The target was a DUF4242 domain-containing protein from Campylobacterales.

Target sequence: MTQLKNISNFVGMEFATFKLKEGITEETMLQIINEVDKNFLQKEEGFLGHCTLKGNDGVYADVAFATTQEKAQEICAKWMENDLALKYIELIDESSVNMTFWNRIK

Starting nanobody (VHH), numbered sequentially along the chain: QLQLVESGGGLVQAGGSMRLSCAASGSSSLRPIGWHRQAPGKQRELVAAILLNVTFYDDSVKGRFTISRDNTKNTVYLQMNSLKVEDTAVYYCARRLVEGGEIKDYWGQGTQVTVSS

Predicted structure:
């Protein structure tokens, strides 16, 4: 589980909900998420933290905190260039994805 | 087998608009997919991409180009507005996949876009 460090000053947030492809286990997802955190997200300027949430009926959420909303969007753009991020995305049912970007107002 | 076919290119006057299409054939998913371009004498560069319903644009085309996807037709579109002579290039659609634990890149044949002054 990734530590939420330095999030007290976040201004931008990415919030995505999704389901896994049939046959993909939560354990497999978490293994790849840990590698993505270590080898991609922790290296990104403006990234403040990331958590994975489990909801009802097989729904998961990714919540990423960044210094600005623009930085949250820029980090998402780099997923196309990162092999580990692409391997994570391959576990996800694309039709289930709902991804939004937010600004902190309080 | 994934095959990508671009269409919609041609000649257009500066300030004009054009829409490119990238159709995938066979049993495939269109994610992630991107448009690249190669101008004469230059390196191929990423122009726009769509990933998990999020769109990305090179700074040179932001506000002028729009990428979109129609999953029912297995087609990705690039709407190009306010075209400039500098946009003249061969445009390629491309897709990255994980196969057997490896990342593989698939490219279309390209479609020429020529912007005249």

All structures and binding effects described here were predicted by computation, and none was measured.

Trial 1 made the replacement P32I in CDR1, which, from what the model said, likely enhanced binding. The binder's Pro32 had rested against target Met80 and Leu86, and Ile32 kept both while also reaching Ile89. The larger, branched side chain probably filled this hydrophobic patch better. Nearby, binder Leu51 traded target Ile89 for Cys76, and binder Asn53 picked up target Asn98. This variant became the parent sequence.

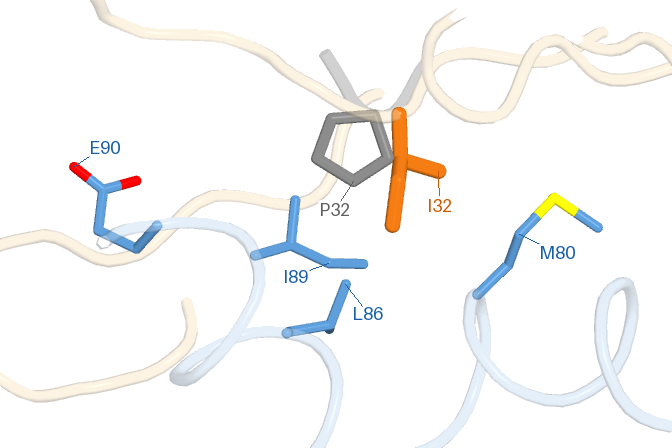
P32I beside target Met80, Leu86, Ile89 and Glu90, with the old side chain in gray, the new one in orange and target residues in blue. Here and below, any dashes link polar atoms that lie close in one sampled model; the description keeps to bonds found in a majority of the models.

In trial 2, the binder carrying V98Q in CDR3 showed a loss of predicted affinity compared with the parent sequence. Val98 had lain against target Leu86, Lys87 and Glu90, whereas Gln98 kept only Glu90. A compact nonpolar group seemed to suit this helix surface better than a flexible amide, and Val98 stayed.

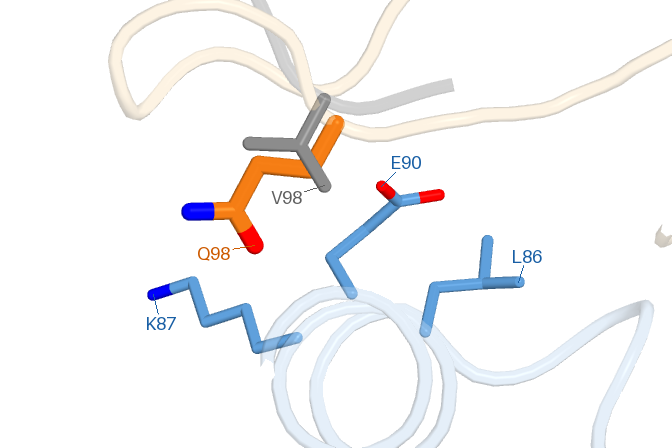
V98Q with target Leu86, Lys87 and Glu90.

Trial 3 assessed S29K in CDR1, and the computed verdict was detrimental. Neither serine nor lysine held a steady contact with the target, so the position itself offered no explanation. The cost may have been indirect, since binder Leu52 lost its packing against target Met99, as did binder Asn53 against target Asn98 and Met99. Ser29 was retained.

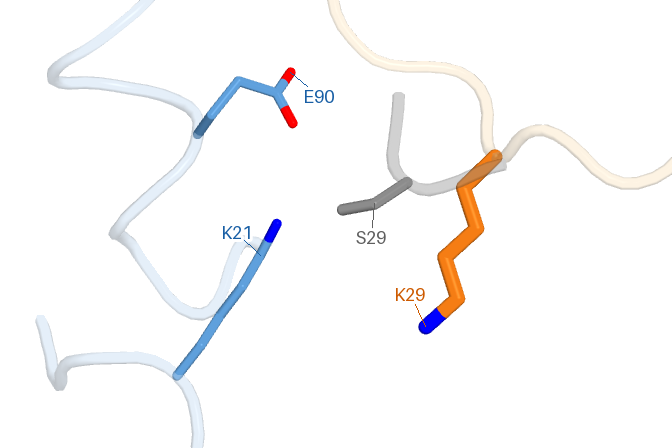
S29K with target Lys21 and Glu90.

The thing to know about R31D, in trial 4, was that it greatly weakened the predicted interaction. In CDR1, Arg31 had hydrogen-bonded to the backbone of target Ile89 and Ile92 and leaned on Glu94, despite the like charge of target Lys21 nearby. The variant could not be placed reliably and was dropped. Aspartate could not donate those bonds, and its charge may have been repelled by Glu94.

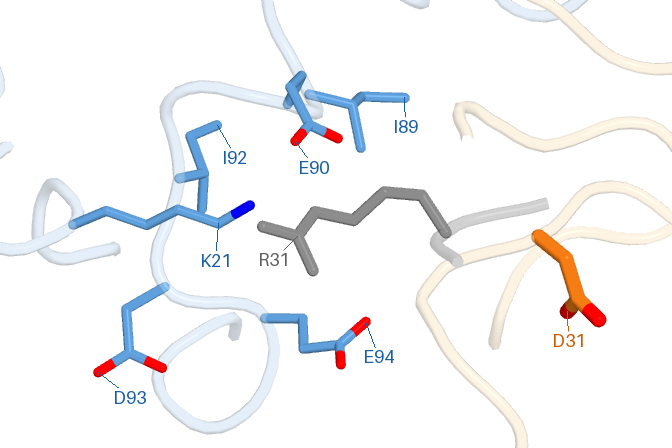
R31D with target Lys21, Ile89, Ile92 and Glu94.

Trial 5 introduced L30F in CDR1, which according to the model likely diminished binding. Both side chains only grazed target Glu94, so the ring added no real contact. Binder Leu51 regained target Ile89, but binder Arg31, Leu52 and Asn53 lost their packing on target Glu94, Met99 and Asn98, respectively. The extra bulk may have shifted the loops, and Leu30 was kept.

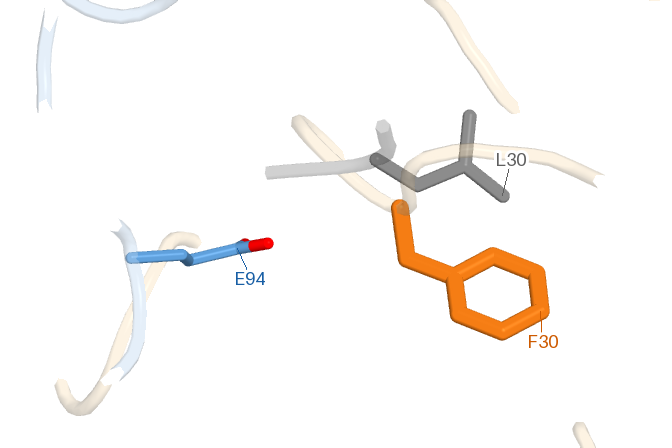
L30F with target Glu94.

In trial 6, the binder carrying R31E and I50W had lower predicted affinity than the parent sequence. Glu31 gave up the arginine's bonds to the target backbone and merely brushed Glu94. In CDR2, Ile50 had scarcely reached target Met80, and Trp50 found no lasting partner. Binder Asn53 also came away from target Asn98 and Met99. The result fitted the idea that an acid was unwelcome at position 31, though either replacement could have been responsible. Neither was kept.

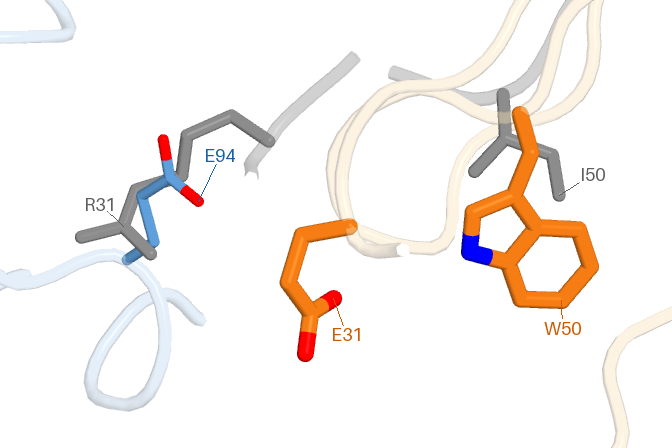
R31E and I50W with target Glu94, the old binder laid onto the new pose.

Trial 7 paired R96L with G101A in CDR3, and the predicted verdict was strongly detrimental. Arg96 had formed a salt bridge with target Asp83, hydrogen-bonded to the backbone of Met80 and Glu81, and rested on Leu86. Binder Gly101 had only skimmed target Lys87. No dependable complex emerged, and the pair was discarded. Losing the arginine's polar contacts was a plausible cause, although G101A was never tested separately.

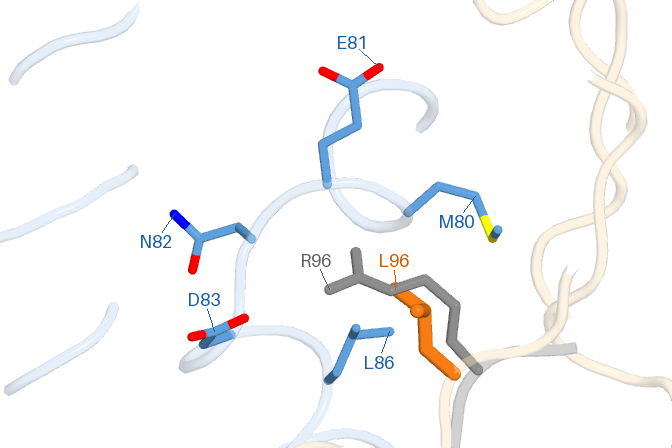
R96L with target Met80, Glu81, Asp83 and Leu86.

The main point about L52K, in trial 8, was that it sharply weakened the modelled interaction. Leu52 in CDR2 had nestled among target Ile89, Glu94, Val97 and Met99, while the lysine variant had no trustworthy binding geometry. Burying a charge in this mostly hydrophobic site probably cost more than Glu94 could repay. The parent sequence was unchanged.

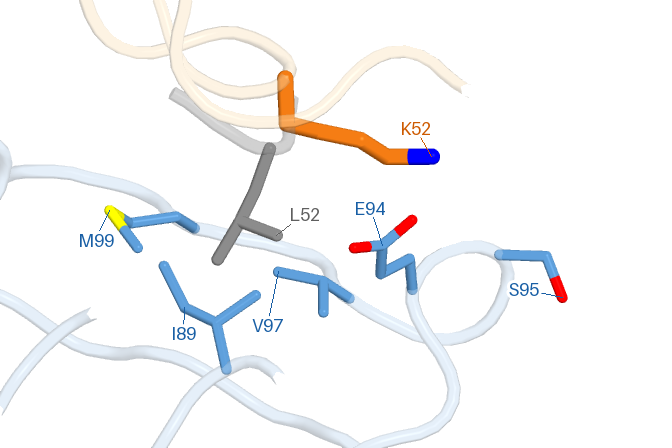
L52K with target Ile89, Glu94, Val97 and Met99.

Trial 9 combined R31V and N53W, which by the model's account likely diminished binding by a large margin. Asn53 in CDR2 had lain along target Asn98 and Met99 and hydrogen-bonded to the Met99 backbone. The variant's position on the target was uncertain. Tryptophan may have been too large to sit against that strand, and valine could not reproduce the hydrogen bonds of binder Arg31. Their effects could not be separated, and both were dropped.

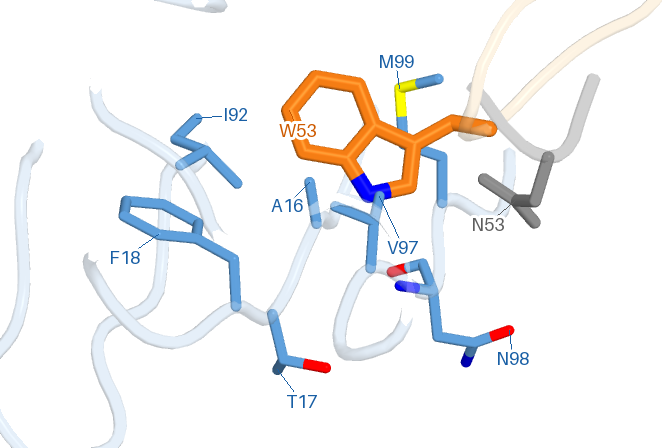
N53W with target Phe18, Val97, Asn98 and Met99, the variant laid onto the earlier design's pose.

In trial 10, the binder carrying I103W in CDR3 showed a large loss of predicted affinity relative to the parent sequence. Ile103 had sat against target Asp83 and Leu86, and with tryptophan no convincing arrangement was found. The space beside this helix was probably too tight for an indole ring, and the replacement was set aside.

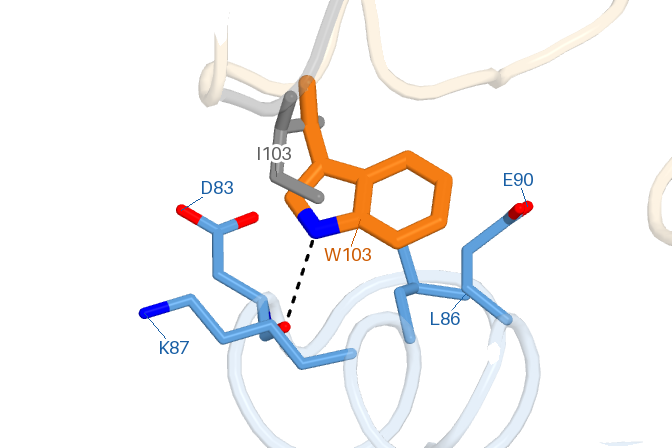
I103W with target Asp83, Leu86, Lys87 and Glu90.

Trial 11 assessed R31Y together with I103T, and the computed verdict was beneficial. Tyr31 gave up the arginine's bonds to the target backbone, but it lay against Glu94 and Ser95 and brought no positive charge near target Lys21. Thr103 lost the isoleucine's contact with target Leu86, yet stayed against Asp83 and added a hydrogen bond to it. Binder Phe56 also reached target Gln73. Relieved repulsion, the new hydrogen bond or both may have helped, so neither replacement could take sole credit. Both entered the parent sequence.

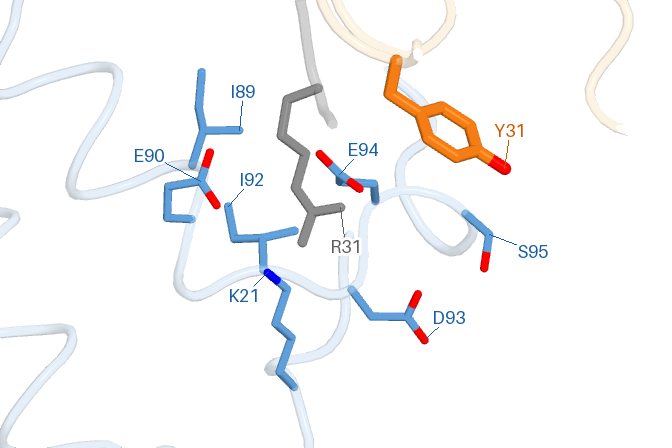
R31Y with target Lys21, Ile89, Ile92, Glu94 and Ser95.

What mattered about I32R, in trial 12, was that it weakened the predicted interaction. Ile32 had touched target Met80 and Ile89, and Arg32 kept only Ile89. Binder Arg96 also lost its salt bridge to target Asp83 and its bond to the Glu81 backbone. A long, charged side chain apparently suited the hydrophobic patch poorly and may have displaced Arg96. Ile32 remained.

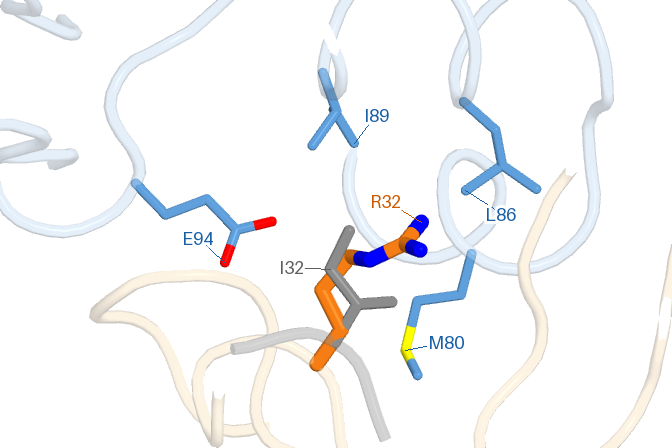
I32R with target Met80, Leu86, Ile89 and Glu94.

Trial 13 made F56Y and T103N, and the model indicated that they likely diminished binding severely. Phe56 in CDR2 had covered target Gln73, Cys76 and Ala77, while binder Thr103 had bonded to target Asp83. The variant gave no reliable structure from which to read new contacts. The added hydroxyl may have crowded the helix, or asparagine may have missed the threonine's bonding geometry. Neither was carried forward.

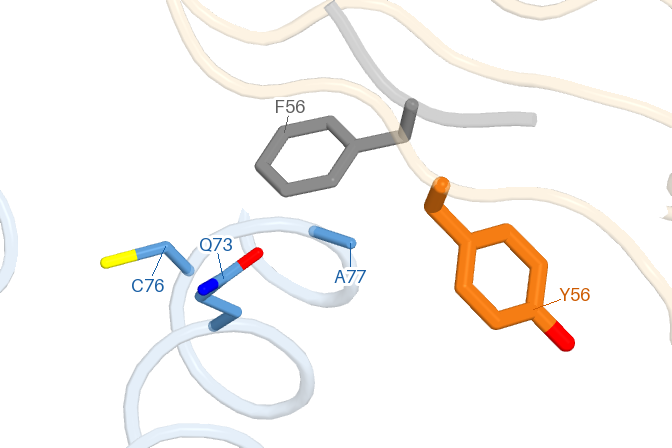
F56Y with target Gln73, Cys76 and Ala77.

In trial 14, the binder carrying R96Y lost predicted affinity in comparison with the parent sequence. Tyr96 made only glancing contact with target Met80 and Leu86, lacking the arginine's salt bridge to Asp83 and its bond to the Glu81 backbone. Binder Thr103 shifted its packing from target Asp83 to Leu86. Together with trial 7, this suggested a need for a positively charged hydrogen-bond donor here, and Arg96 stayed.

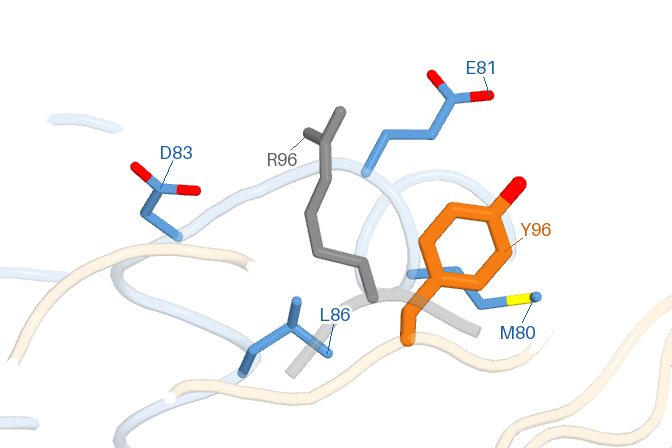
R96Y with target Met80, Glu81, Asp83 and Leu86.

Trial 15 evaluated N53S, and the modelled verdict was detrimental. Ser53 preserved the hydrogen bond to the backbone of target Met99, but lost the asparagine's bond to Asn98 and its packing on both residues. Binder Ile32 also slipped off target Met80. Serine was probably too short to cover the strand, and Asn53 was retained.

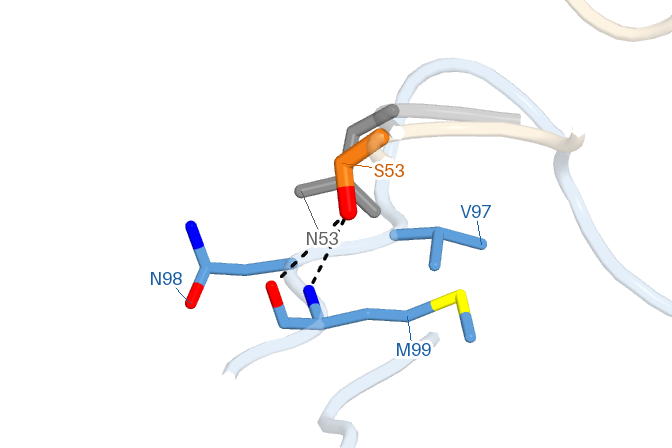
N53S with target Val97, Asn98 and Met99.

The thing to know about L52F, in trial 16, was that it strengthened the predicted interaction. Phe52 met the same target residues as Leu52, namely Ile89, Glu94, Val97 and Met99, so no new partner explained the gain. The larger ring may have filled the site more fully while remaining nonpolar, unlike the lysine of trial 8. The replacement was kept.

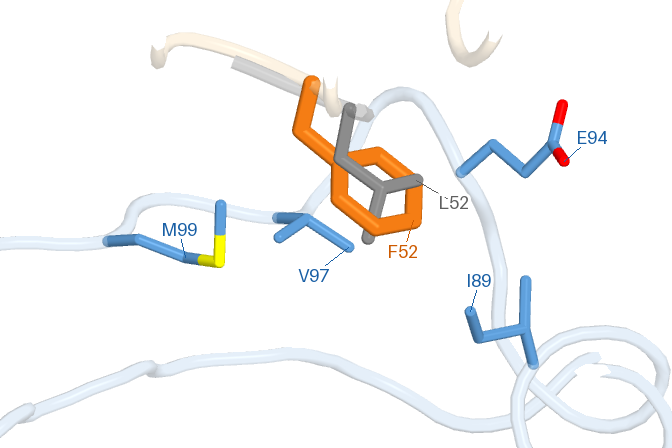
L52F with target Ile89, Glu94, Val97 and Met99.

The best design overall carried R31Y, P32I, L52F and I103T. It ranked far above the start in the predictions, and its interface was modelled with moderate confidence.

Final sequence: QLQLVESGGGLVQAGGSMRLSCAASGSSSLYIIGWHRQAPGKQRELVAAILFNVTFYDDSVKGRFTISRDNTKNTVYLQMNSLKVEDTAVYYCARRLVEGGETKDYWGQGTQVTVSS

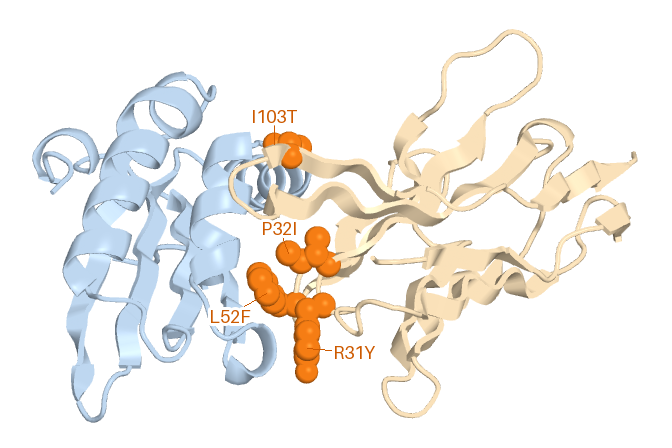
The whole final complex, with the target in pale blue, the binder in pale orange and the side chains that differ from the start as orange spheres.

Overall, the predictions favored a hydrophobic core, with binder Ile32 on target Met80 and Ile89, and binder Phe52 among target Ile89, Val97 and Met99. Binder Val98 suited the helix at target Leu86 and Lys87. The binder's Ala49, Leu51, Val54 and Phe56 extended the nonpolar surface, although none was varied alone.

Around that core, they favored well-matched polar groups: binder Arg96 paired with target Asp83, and binder Asn53 along the strand at target Asn98 and Met99. A neutral aromatic at binder position 31 and a small hydroxyl-bearing residue at 103 were preferred as a pair.

The changes predicted to be worth avoiding in the binder were a positive charge at 29, 32 or 52, an acid at 31, a bulky ring at 30 or 103, glutamine at 98, a shorter side chain at 53, and loss of the arginine at 96.